The target is a tetratricopeptide repeat protein with this sequence: MTATELSQSASIDQEPPTGLSETARTLWFARAGRWDEAHDLCQDLPDPDGAWIHAWLHREEGDLGNAAYWYDRARKPTPSRGKDLADEWLEIAETLL

The starting design is a 75-residue minibinder: MFSGLSREELLRALRETRAIILRVFAEYERVKAAAGTSQDPEARALQEEVKAYNRIRREILRELGADSADYPVPG

The predicted pose of the binder on its target:
């Protein structure tokens, strides 16, 4: 499943498709706005991948201090404040899937 | 919850709250590593504690009008 297909599924389906990797499943919940599910799942993903998704989730909620912590663990610079959340989500999905 | 505090009192509360978050998060990571999963009941309880203190930290930052990016913490 491509990153674009995953994004489309998260926009219309009520539950993630079966057979997704844990990384893809985490990204699906993140894209769907199911913040608590995504946050719980990313805790068990290996670093740096889990940390990058974790950082994105805190940027989405607006806690830039938490986000900065997790970007550092992901070995990624904190994005500028103008970075589009959906653009970064797609970058994460294309990189990790 | 933090209305009426001076700027200095808010900064002290922020430092104290950050110290608590760092301590509890370190314990969370230790318990998670030992259990092999974040779903362990003790790990989950610690995670809820971190979330609760992070809500307090965010309220203090709002009262200060401060940029939370200047105060990184785990969450």
């Amino acid at each position: 499943m491509t990153a674009t297909e995953l994004s489309q599924s998260a926009s219309i389906d009520q539950e993630p498709p079966t057979g997704l990797s844990e990384t893809a499943r985490t990204l699906w919940f993140a894209r769907a706005g199911r913040w608590d599910e995504a946050h719980d799942l990313c805790q068990d993903l290996p670093d740096p991948d889990g940390a990058w998704i974790h950082a994105w989730l805190h940027r989405e909620e607006g806690d830039l201090g938490n986000a900065a912590y997790w970007y550092d663990r992901a070995r990624k610079p904190t994005p500028s404040r103008g970075k589009d959340l959906a653009d970064e989500w797609l970058e994460i999905a294309e990189t990790l899937l | 919850m933090f209305s009426g505090l001076s700027r200095e009192e808010l900064l002290r509360a922020l430092r104290e709250t950050r110290a608590i978050i760092l301590r509890v998060f370190a314990e969370y990571e230790r318990v998670k590593a030992a259990a092999g999963t974040s779903q362990d009941p003790e790990a989950r309880a610690l995670q809820e504690e971190v979330k609760a203190y992070n809500r307090i930290r965010r309220e203090i930052l709002r009262e200060l009008g401060a940029d939370s990016a200047d105060y990184p913490v785990p969450g």

The target site combines an acidic helical patch (Asp40, Gln43, Asp44), a loop from Gly62 into the helix bearing Tyr69, Trp70 and Arg73, and nearby histidines. Nothing here is measured in the laboratory: all structures and binding effects are computational predictions. Each round is compared with the baseline, the best design so far.

Problem: What happens with F25L and E29Y in the binder's first helix, plus A69G in its tail?

Solution: The variant ranks far worse and has no reliable pose. In the baseline, Phe25 rests against target Trp70, Glu29 pairs with target Arg73, and Ala69 touches target Leu64. Any of these replacements could be responsible.

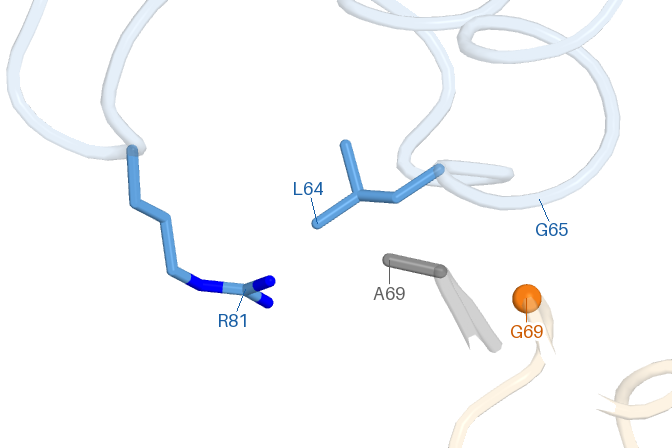
A69G near target Leu64, Gly65 and Arg81, with the old side chain gray, the new one orange and target residues blue. Here and below, any dashes link polar atoms that lie close in one sampled model; only those that persist from model to model count as bonds in the text.

Problem: How does A69G fare with F25M and another tail replacement, D67E?

Solution: It is far inferior by the score, again without a trustworthy pose. Besides altering two packing residues, this round lengthens binder Asp67, which forms a salt bridge with target Arg81.

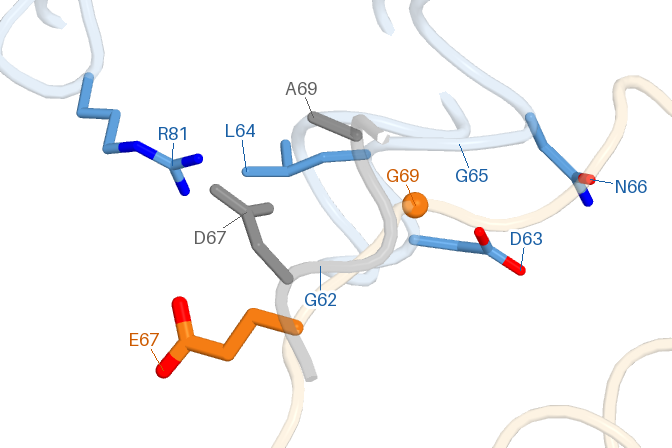
A69G and D67E overlaid on the baseline pose near target Leu64, Gly65 and Arg81.

Problem: What does Q39R do, in the loop between the binder's helices?

Solution: The ranking is about unchanged, so the baseline stays. Gln39 only grazes target Asp40 and Asp44, and arginine ends up near the like charge of target Arg25. Binder Lys51 loses its salt bridge to Asp40, suggesting that bridge is dispensable.

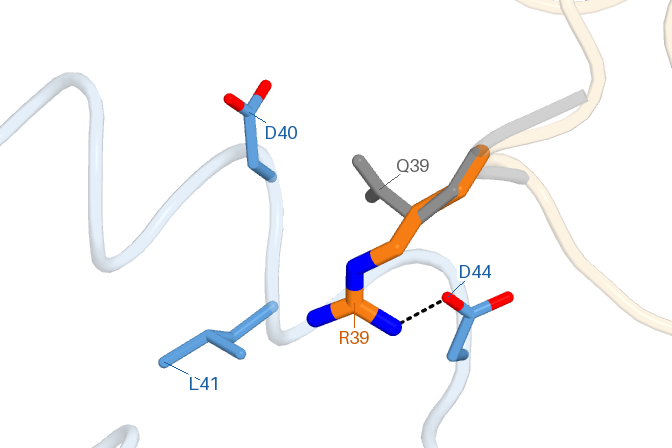
Q39R beside target Asp40, Leu41 and Asp44.

Problem: How does F25W do alongside R44H and R58W in the second helix?

Solution: The modelled interface deteriorates. Trp25 still packs against target Trp70, but His44 drops arginine's salt bridge to target Asp40. Trp58 packs against target Gly62 and Asp63 and hydrogen-bonds to the latter, without Arg58's charge pairing. The backbone bond from binder Val73 to target Gly65 also disappears.

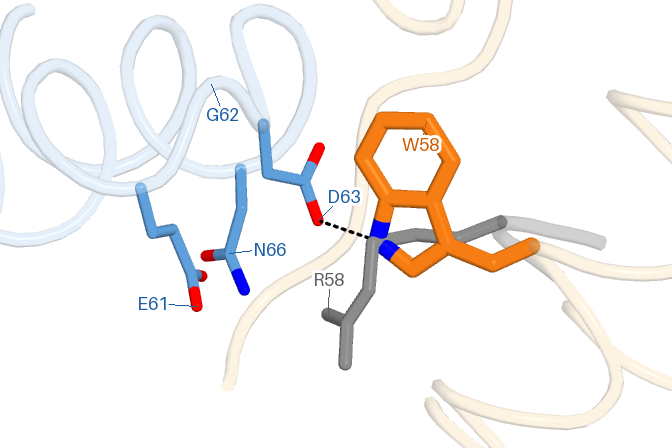
R58W beside target Gly62 and Asp63.

Problem: What follows from Y28L, Q47S and K51H, spread over both helices?

Solution: The design ranks far worse, and its placement is uncertain. Leucine cannot make Tyr28's hydrogen bond to target Gln43, and histidine is a poor substitute for Lys51's charge beside target Asp40. Gln47 only brushes those two residues. The effects cannot be separated.

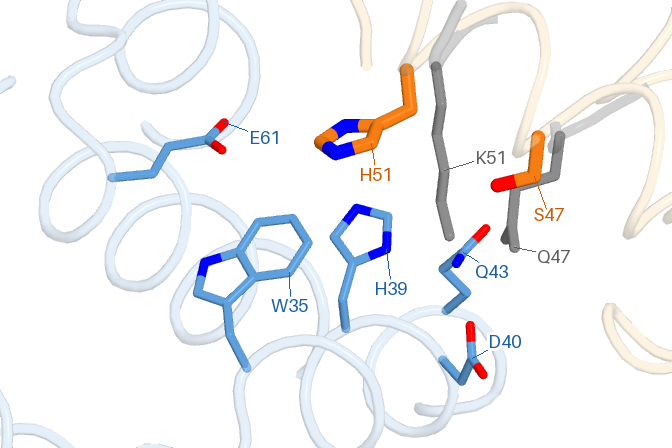
K51H and Q47S near target His39, Asp40 and Gln43.

Problem: What about N54K in the second helix, with S68Q and P72S in the tail?

Solution: The result is far inferior by the score, with no dependable pose. Ser68 hydrogen-bonds to the backbone of target Leu64 and Gly65, while Asn54 and Pro72 make only glancing contact. Losing proline might loosen the tail, but that is not tested alone.

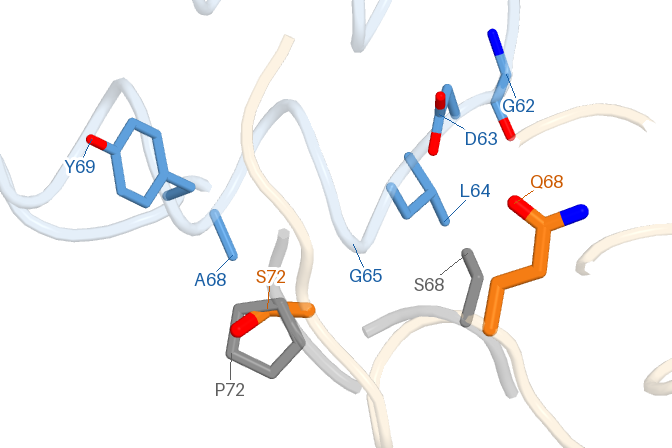
S68Q and P72S near target Leu64, Gly65 and Tyr69.

Problem: What does F25I do by itself?

Solution: It ranks far worse, and no convincing pose remains. Isoleucine is hydrophobic but lacks a flat ring to lay against target Trp70. That ring probably anchors the binder: leucine and methionine variants also lose the pose, while the tryptophan variant keeps it.

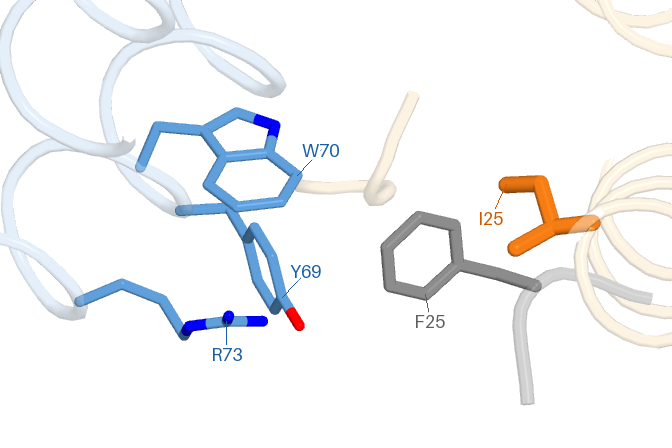
F25I beside target Tyr69, Trp70 and Arg73.

Problem: How does the binder respond to G75I at its C-terminus?

Solution: The modelled interface deteriorates sharply. Gly75's backbone bonds to target His39 and His54. Isoleucine's instead reaches His54, His58 and Trp70, with packing against His58 and Asn66. However, the Val73 bond to target Gly65 and the Lys51 bridge vanish, so the added bulk may displace the tail.

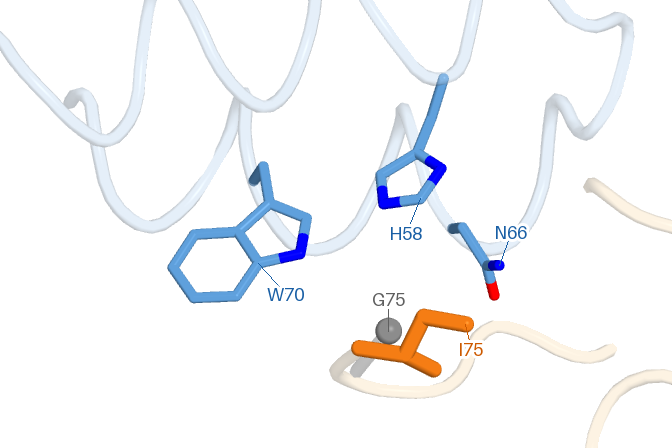
G75I among target His58, Asn66 and Trp70.

Problem: What comes of K51N and R58L in the second helix, with S68V in the tail?

Solution: This combination ranks worse. Salt bridges to target Asp40 and Asp63 are lost, although Leu58 and Val68 both pack against Asp63 and Val68 bonds to target Gly65 through its backbone. Hydrophobic contact plausibly suits an aspartate less than an opposite charge does.

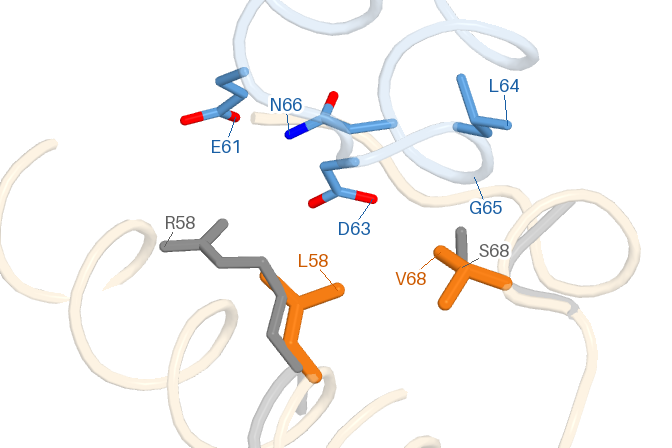
S68V and R58L around target Asp63, Leu64 and Gly65.

Problem: How do the helical replacements F25M, Y28W and Q47E fare?

Solution: They are far inferior by the score and leave the pose unresolved. The ring facing target Trp70 goes, as does the hydroxyl available to target Gln43. Glu47 may also repel target Asp40.

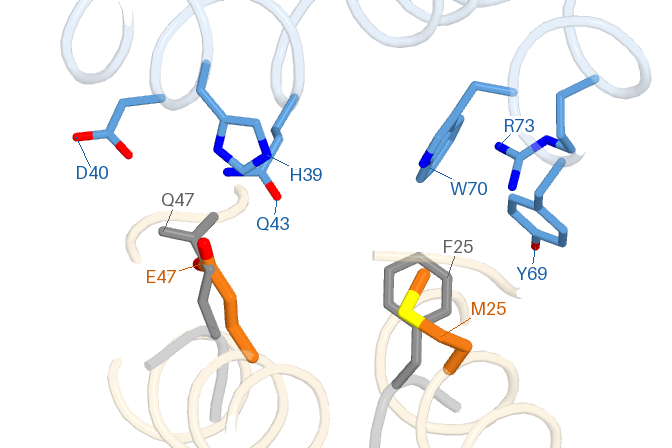
Q47E and F25M near target Asp40, Gln43 and Trp70.

Problem: What happens with G75V at the tail's tip?

Solution: It ranks worse, though less severely than G75I. Valine packs against target Asn66 and makes backbone bonds to His54, His58, Asn66 and Trp70, yet Val73 again loses its bond to target Gly65. Both branched side chains seem to fit less well than glycine.

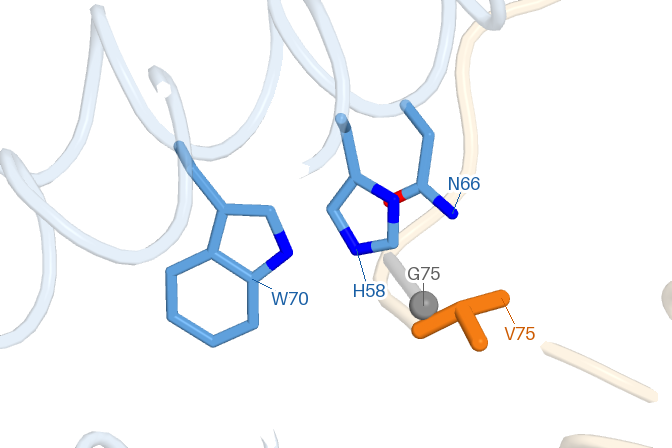
G75V among target His58, Asn66 and Trp70.

Problem: What is the effect of F2P near the N-terminus, A52R in the second helix and S68E?

Solution: The modelled interface improves, and all three enter the baseline. Positions 2 and 52 make no lasting target contact. Glu68 trades serine's bonds for a backbone bond to target Gly65, despite nearing the like-charged Asp63. Binder Asn54, Arg58 and Gly75 gain hydrogen bonds to target Asp63, Gly62 and His58 respectively, while the Lys51 bridge and Arg57's bond to target Asn66 go. No single replacement can claim the gain.

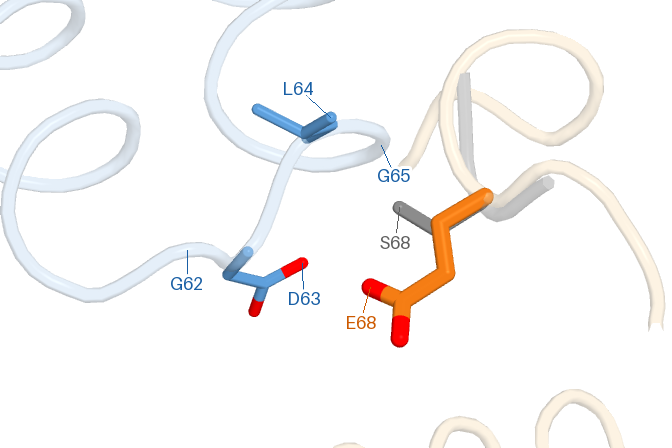
S68E beside target Asp63, Leu64 and Gly65.

Problem: How do E29H, R44Q and Q47K affect the two helices?

Solution: The variant ranks far worse and cannot be placed reliably. It removes the charges that pair with target Arg73 and Asp40, and replaces a glutamine now hydrogen-bonded to target Gln43.

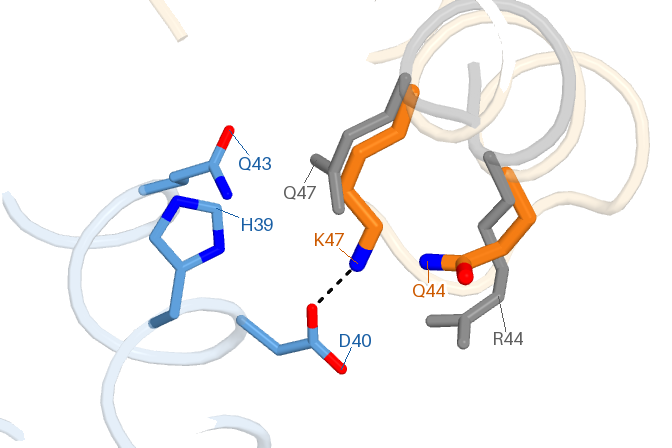
Q47K and R44Q near target His39, Asp40 and Gln43.

Problem: What does E68H do in the tail?

Solution: It is superior by the score and becomes the baseline. Histidine makes no stable target contact, so relief of repulsion from target Asp63 may help. Binder Phe25 gains packing against target Tyr69, Asn54 switches from Asp63 to Asn66, and Lys51 takes over Asp40 from Arg44. Gln47 loses its bond to target Gln43.

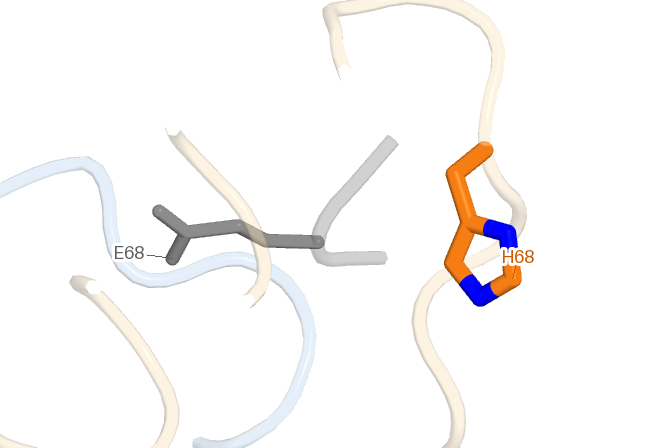
E68H, with the old binder overlaid on the new pose and no target residue near enough to draw.

Problem: What about E42L in the second helix?

Solution: The ranking is essentially level, and the replacement is not kept. Neither side chain engages the target consistently.

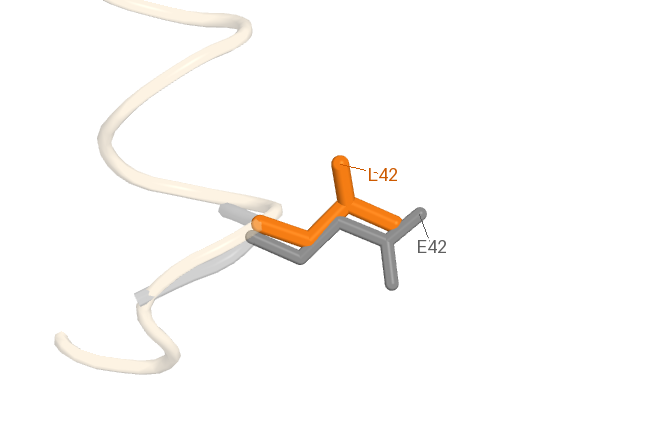
E42L, with no target residue near enough to draw.

Problem: How do R44K, V50L and R57F fare in that same helix?

Solution: The modelled interface deteriorates. Lys44 bridges to target Asp40 as Lys51 lets go, and position 50 stays uninvolved. Phe57 gives up arginine's salt bridge to target Asp63. Binder Arg58's packing on Asp63 and Val73's bond to target Asn66 also go, despite some gains elsewhere.

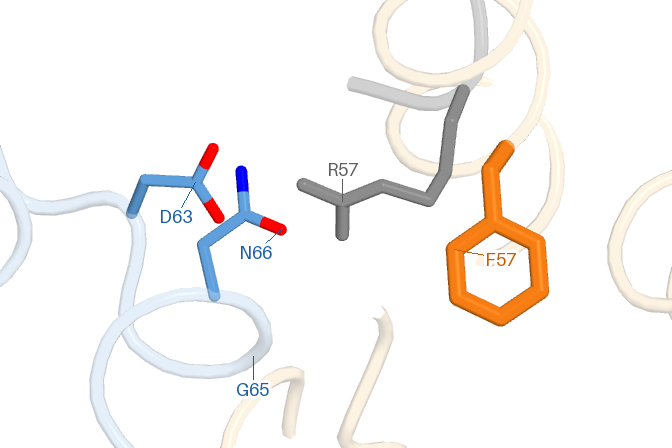
R57F near target Asp63, Gly65 and Asn66.

Problem: What if R44K and R57F come with H68E instead?

Solution: This design ranks better, and all three are kept. Neither Lys44 nor Phe57 holds a target contact, Glu68 again approaches target Asp63, and the Lys51 bridge is lost. Binder Gln47 and Gly75 gain bonds to target Gln43 and His58. These contacts do not readily explain the gain, and the preference at position 68 appears to depend on its surroundings.

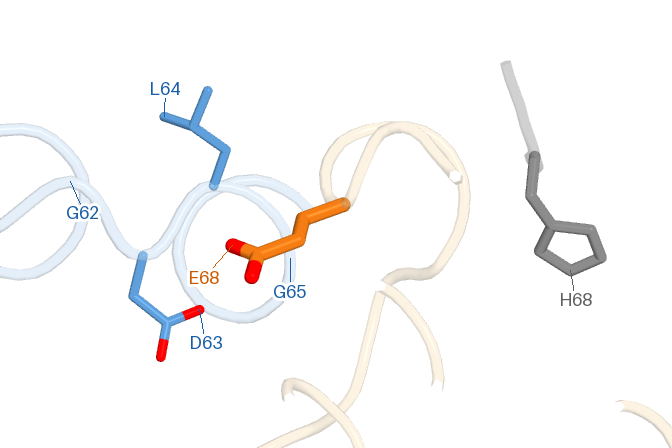
H68E near target Asp63, Leu64 and Gly65, with the old binder overlaid on the new pose.

The best design carries F2P, R44K, A52R, R57F and S68E, ranks far better than the start, and has a confidently predicted interface: MPSGLSREELLRALRETRAIILRVFAEYERVKAAAGTSQDPEAKALQEEVKRYNRIFREILRELGADEADYPVPG

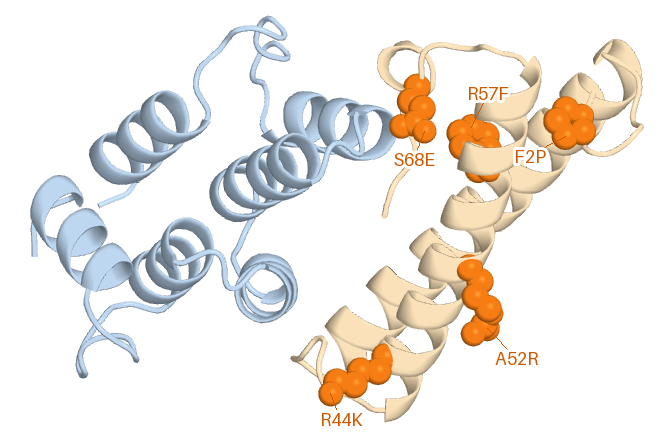
The final complex, with the target pale blue, the binder pale orange and side chains that differ from the start as orange spheres.

The predictions favor an aromatic ring at binder position 25 against target Trp70, and glycine at position 75, whose backbone meets target His54, His58 and Trp70. Single replacements support both choices, arguing against isoleucine at either position and valine at the tip. The tail also lays Pro72 and Pro74 against target Tyr69 and bonds Val73's backbone to target Gly65 and Asn66.

With less direct evidence, the predictions favor keeping complementary polar partners: binder Tyr28, Lys32 and Gln47 for target Gln43, Ser38 for Asp44, and Asn54 for Asn66. Salt bridges join binder Glu29, Arg58 and Asp67 to target Arg73, Asp63 and Arg81 respectively. Bridges to Asp40 appear optional, and position 68 has no fixed preference. Avoid crowding the tail's tip for the sake of extra contacts, or replacing several established partners at once.